# Reading a nanobody interface on an EthD domain protein

The target is an EthD domain-containing protein from Actinomycetota, and the starting design is a 121-residue nanobody. All structures and outcomes here are model predictions, untested by experiment.

Target sequence: MFKAVVLWERAPDADWYARHTELCKQVPGVTFRAGRILGSPAGKPDREQYAEFEFADRESFDRGMSSMEMGAAVEDGQTQGIPFHVYFVEVA

Starting nanobody: QVQLQESGGGLVQPGGSLRLSCAASGRTISTSTVSWFRQAPGKEREFVATAYGRFGFTFYADSVQGRFTVSRDNAKNTVYLQMNSLKPEDTAVYYCAILRKRSPTDYYYYWGQGTQVTVSS

Numbering runs sequentially along each chain, not by an antibody scheme.

The nanobody sits across a largely helical target surface. In CDR1, Thr31 and Thr33 hydrogen-bond to target Gln78 and Glu75, respectively. In CDR2, Tyr52 bonds to the backbone of target Met65, while Phe55, Phe57 and Phe59 reach toward a strand bearing target Phe84, Val86 and Phe88. CDR3 gathers around target Met68, and framework Asp62 forms a salt bridge with target Arg58.

Each variant is built on and compared with the best design so far, called the reference.

## 1. Gly53 to Asn

This CDR2 swap is predicted to weaken binding. Glycine only grazes target Val74 and Gln78, and asparagine adds no firm contact. Meanwhile binder Arg54 loses its backbone hydrogen bond to Gln78, and binder Phe57 leaves Val74, suggesting that the side chain disturbs the loop.

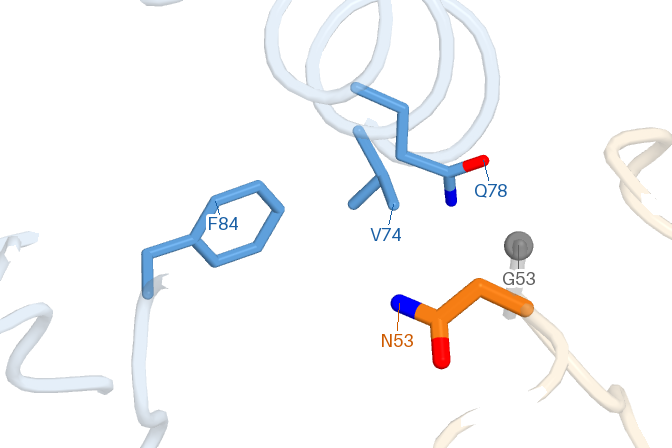
Gly53 to Asn near target Val74, Gln78 and Phe84, with the old side chain gray, the new one orange and target residues blue. Dashes in these pictures mark polar contacts in a single prediction; the text follows the consensus of the predictions, so the two can differ.

## 2. Thr33 to Asp

With aspartate in this CDR1 position, predicted binding is much weaker. Threonine lies against target Glu75, hydrogen-bonding through both backbone and side chain. The variant has no reliable pose to inspect, but replacing a hydroxyl donor with a carboxylate beside glutamate probably trades attraction for repulsion.

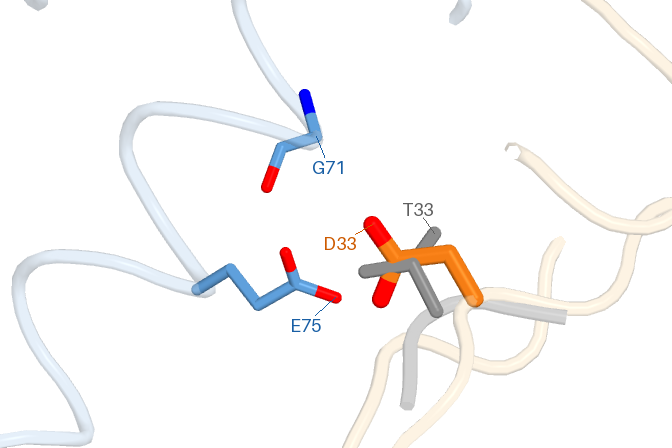
Thr33 to Asp beside target Gly71 and Glu75.

## 3. Phe55 to Thr

Threonine at this CDR2 site scores above the reference and is carried forward. The ring lay against target Gln78, Pro83 and Phe84, whereas threonine keeps only Phe84. Binder Phe57 also exchanges target Val74 for His85. Less contact does not obviously explain a gain, though a smaller residue may let the loop settle.

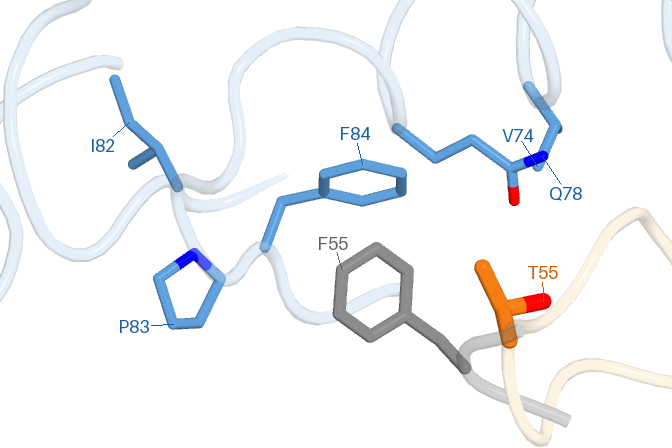
Phe55 to Thr near target Gln78, Pro83 and Phe84.

## 4. Phe57 to Arg and Phe59 to Val

The calculation strongly disfavors this CDR2 pair. In the reference, Phe57 covers target Phe84, His85 and Val86, and Phe59 meets target Phe61, Asp62, Met65 and Phe88. The variant cannot be placed with confidence. Adding charge and removing bulk could each hurt on this mostly hydrophobic surface, and their effects cannot be separated.

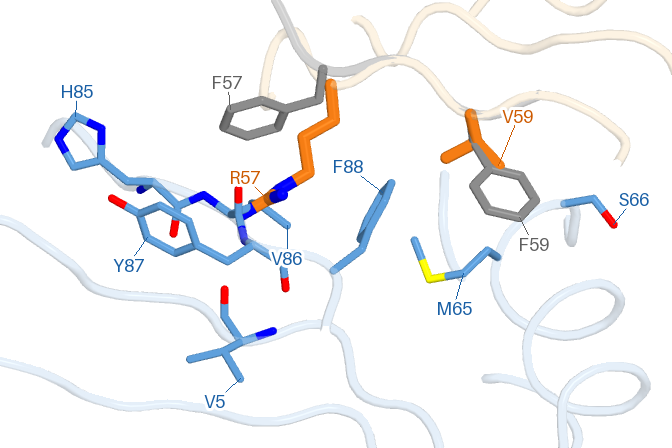
Phe57 to Arg and Phe59 to Val, laid onto the earlier design's pose near target Met65, Val86 and Phe88.

## 5. Leu99 to Pro

Proline in this CDR3 position is predicted to weaken binding greatly. Leucine rests on target Met68, Gly71 and Ala72; proline touches Ala72 and Glu75. Binder Tyr107 and Tyr109 gain contacts, but binder Asp62 ends up near the like-charged target Asp62. Proline's short reach and constrained backbone plausibly upset the fit.

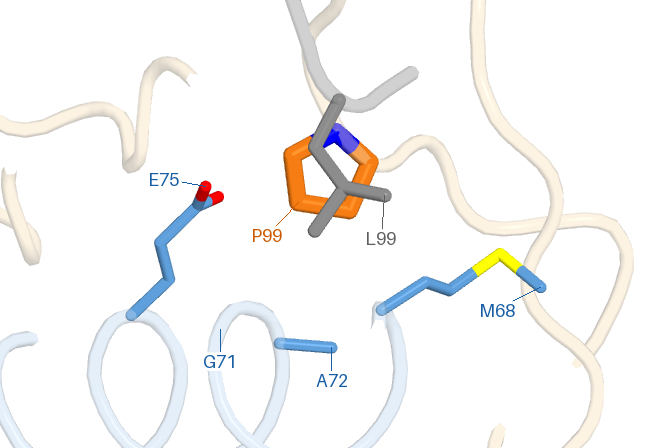
Leu99 to Pro against target Met68, Gly71, Ala72 and Glu75.

## 6. Tyr52 to Ser and Pro104 to Val

Together, these CDR2 and CDR3 swaps score far below the reference. Tyrosine bonds to the target Met65 backbone and nestles among Met65, Met70 and Val74. Serine instead bonds to target Gln78, while binder Arg54 loses its backbone bond there. Binder position 104 merely brushes target Leu23 either way, so the missing ring is the likelier cause, though it is not isolated.

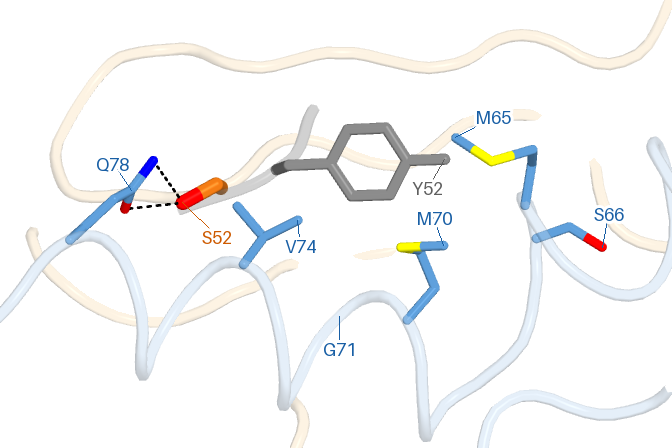
Tyr52 to Ser among target Met65, Met70, Val74 and Gln78.

## 7. Phe57 to Met

Predicted binding is stronger with methionine, and this CDR2 variant becomes the reference. Phenylalanine lay along target Phe84, His85 and Val86, while methionine spans Val74 and Val86. A flexible hydrophobic chain may fit between helix and strand better than a rigid ring.

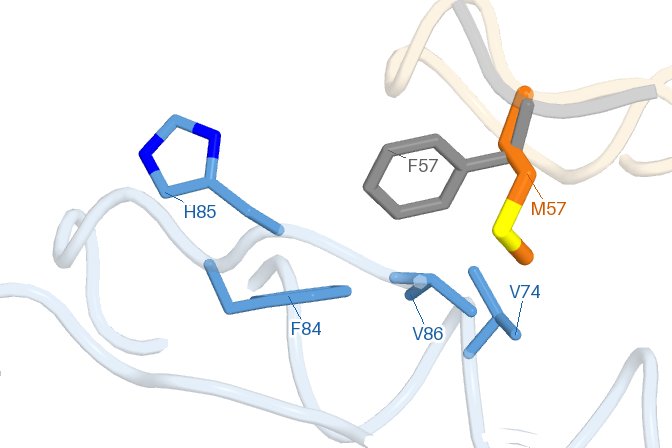
Phe57 to Met near target Val74, Phe84, His85 and Val86.

## 8. Arg54 to Glu

Reversing this CDR2 charge leaves predicted binding about the same, so arginine stays. Both residues make a backbone hydrogen bond to target Gln78, and glutamate also leans against it. The backbone seems to matter more here than the charge.

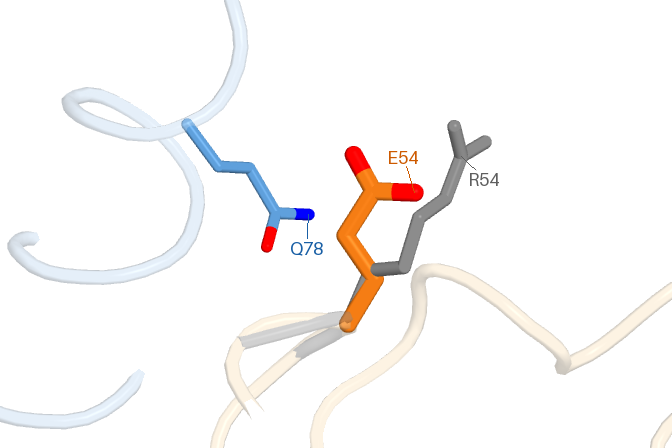
Arg54 to Glu beside target Gln78.

## 9. Phe59 to Leu and Leu99 to Ile

This pair, in CDR2 and CDR3, is heavily disfavored by the calculation. Leu59 touches target Met65 and Ser66 but gives up Phe61, Asp62 and Phe88, and Ile99 loses target Ala72. The pose shifts, and binder Tyr52 leaves target Met70 and Gly71. Both swaps preserve hydrophobicity, so shape probably matters, but neither can be singled out.

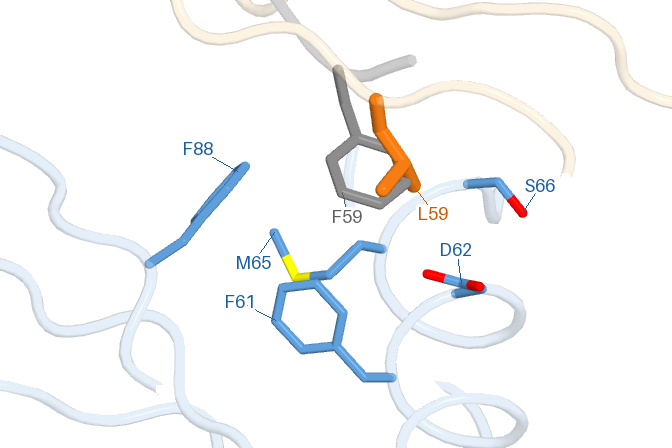
Phe59 to Leu near target Phe61, Met65, Ser66 and Phe88.

## 10. Thr55 to Asp and Thr105 to Tyr

These swaps are predicted to strengthen binding, and both enter the reference. In CDR2, Asp55 gives up threonine's contact with target Phe84 and only skims Gln78. In CDR3, where threonine hardly reached target Leu23, Tyr105 lies against Glu22, Leu23 and Gln26. The new packing is a tempting explanation, but either swap could be responsible.

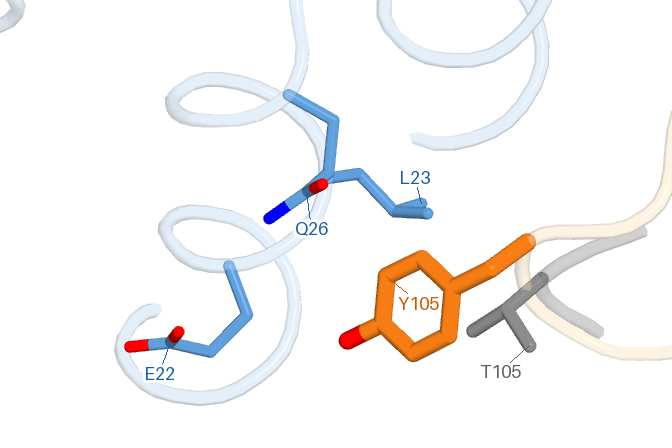
Thr105 to Tyr against target Glu22, Leu23 and Gln26.

## 11. Tyr105 to Arg

Arginine scores about level with tyrosine, which is retained. The ring's packing on target Glu22, Leu23 and Gln26 gives way to a glancing contact with Glu22. Losing it at no clear cost suggests that this packing contributes less than its appearance implies.

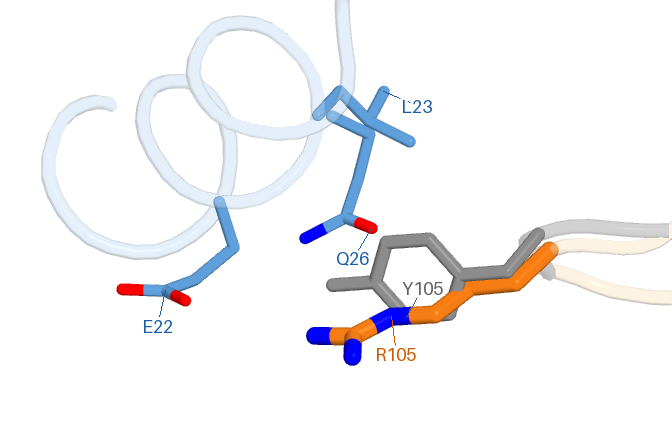
Tyr105 to Arg near target Glu22, Leu23 and Gln26.

## 12. Lys101 to Val

Predicted binding is far weaker after this CDR3 swap. Lysine has no persistent target contact, whereas valine meets target Ala72. However, the nanobody shifts, separating its Thr33, Tyr52 and Met57 from target Gly71, Met65 and Phe84, respectively. One new contact apparently cannot repay that disruption.

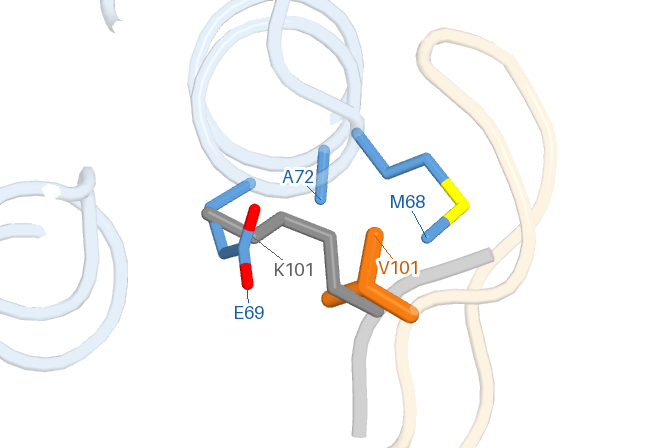
Lys101 to Val near target Met68, Glu69 and Ala72, with the old binder laid onto the new pose.

## 13. Tyr107 to Trp

Tryptophan in this CDR3 position scores far below the reference. Tyrosine sits on target Met68 and Ala72, but tryptophan finds no stable partner. The pose moves, pulling binder Thr33 off target Gly71 and costing binder Tyr52 its packing on target Met65. The larger ring may simply not fit.

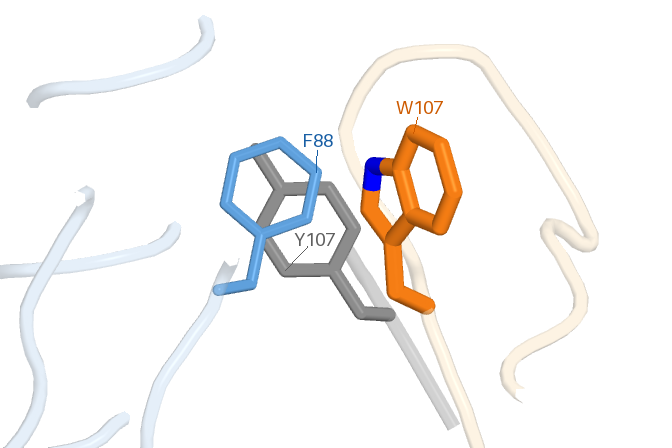
Tyr107 to Trp with target Phe88 drawn and the old binder laid onto the new pose.

## 14. Tyr105 to Val

The calculation finds little difference, and the reference stands. Valine keeps none of tyrosine's contacts with target Glu22, Leu23 and Gln26. As with arginine, the ring looks dispensable. That raises the possibility that binder Asp55 contributed to the gain in variant 10, although that swap is never tried alone.

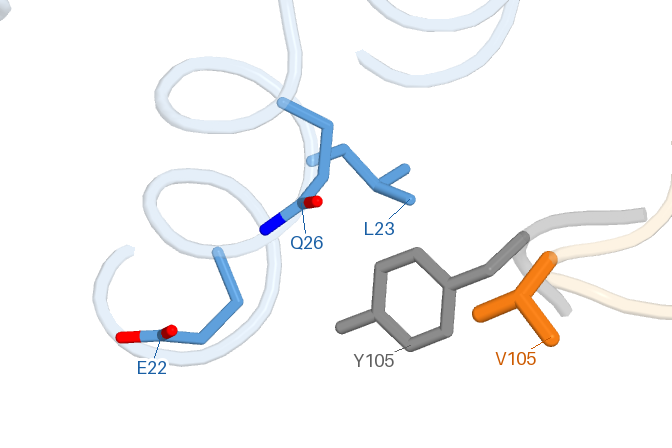
Tyr105 to Val near target Glu22, Leu23 and Gln26.

## 15. Tyr105 to Arg and Tyr109 to Ser

This CDR3 combination is predicted to weaken binding. Neither new residue holds onto the target, and Tyr109's contact with target Met68 disappears. Binder Leu99 and Tyr107 both leave target Ala72, while binder Lys101 gains a salt bridge to target Glu69. Because Arg105 alone makes little difference, losing Tyr109 is the probable cause.

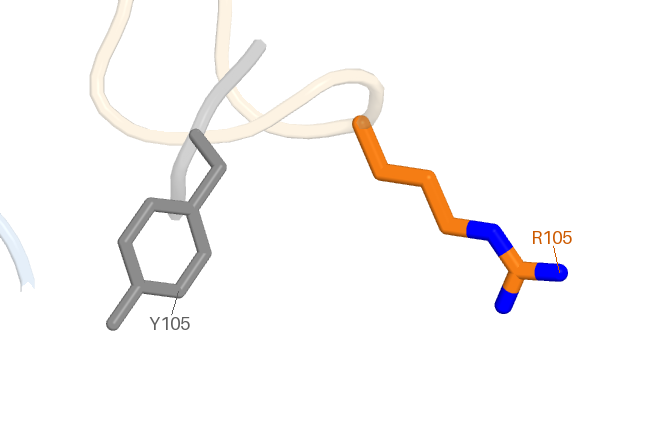
Tyr105 to Arg, with the old binder laid onto the new pose and no target residue close enough to draw.

## 16. Tyr52 to Leu

Leucine here is strongly disfavored by the calculation. It retains contact with target Met70 and Val74, but loses Gly71, Met65 and the hydrogen bond to the Met65 backbone. Together with the serine variant, this suggests that the site needs tyrosine's combination of a broad ring and a polar tip.

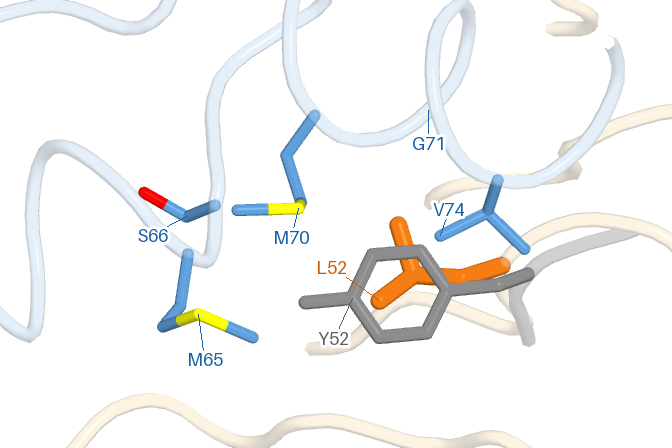
Tyr52 to Leu among target Met65, Met70, Gly71 and Val74.

## 17. Gly53 to Asn

On the current reference, this swap makes predicted binding much weaker. Asparagine presses against target Glu75, which glycine only grazed. Binder Arg54 again loses its backbone bond to target Gln78, and binder Tyr52 its packing on target Met65. The loop seems to have little room for a side chain.

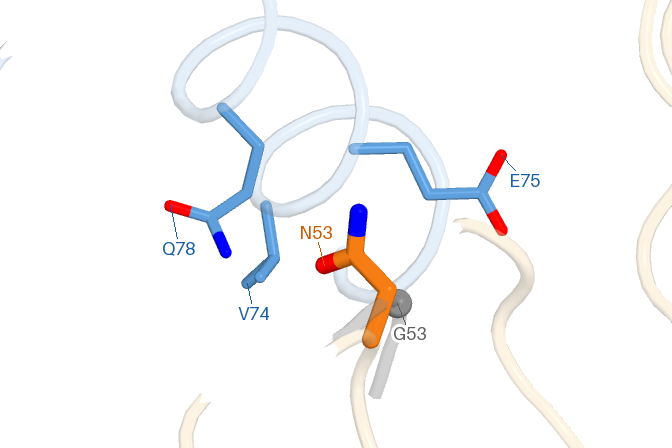
Gly53 to Asn near target Val74, Glu75 and Gln78.

## 18. Ser32 to His and Gly53 to Leu

The pair scores far below the reference. In CDR1, histidine, like serine, scarcely reaches target Glu75. Leu53 lies against target Glu75 and Gln78, while binder Arg54 trades its backbone bond to Gln78 for contacts with target Phe84. Binder Thr33 and Tyr52 also lose packing. The resemblance to both asparagine variants points to position 53, although His32 may contribute.

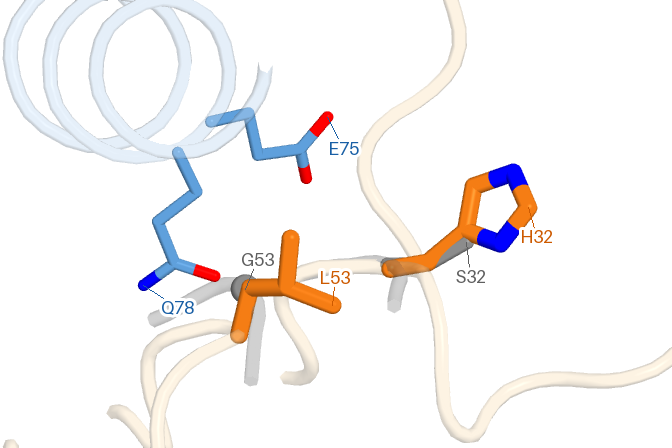
Ser32 to His and Gly53 to Leu beside target Glu75 and Gln78.

## The resulting design

The best design is variant 10, which differs from the start by Phe55 to Asp, Phe57 to Met and Thr105 to Tyr. It scores far above the starting nanobody, and its interface is predicted with confidence.

Final nanobody: QVQLQESGGGLVQPGGSLRLSCAASGRTISTSTVSWFRQAPGKEREFVATAYGRDGMTFYADSVQGRFTVSRDNAKNTVYLQMNSLKPEDTAVYYCAILRKRSPYDYYYYWGQGTQVTVSS

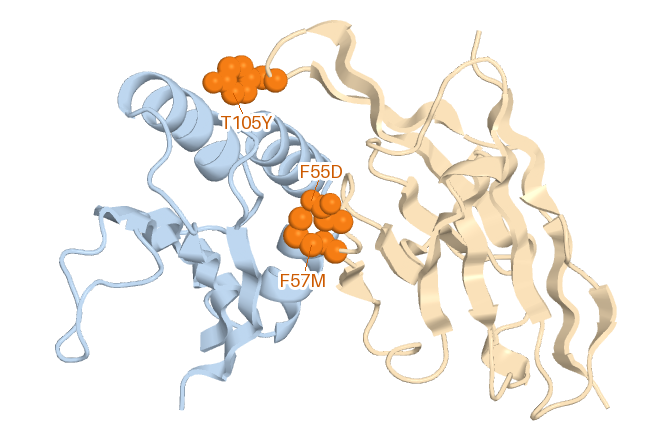
The final complex, with the target pale blue, the binder pale orange and side chains that differ from the start as orange spheres.

## What this target wants

The predictions favor a close fit along the target's Met65 to Gln78 stretch. On the binder, that means Thr33 bonding to target Glu75, Tyr52 reaching the target Met65 backbone, and Gly53 apparently letting the backbone of residue 54 bond to target Gln78. Binder Leu99, Tyr107 and Tyr109 supply hydrophobic cover for target Met68.

Toward the target's strand, the calculations prefer a small polar residue at binder position 55 and flexible methionine at 57. Binder Phe59 appears worth keeping against target Phe61 and Phe88, though it is only changed in pairs. Binder positions 54 and 105 tolerate quite different side chains.

The predictions argue against an acid at binder position 33, a smaller residue at 52, added bulk at 53, proline at 99, valine at 101 and tryptophan at 107. Extra contacts tend to be disfavored when they displace those already holding the nanobody in place.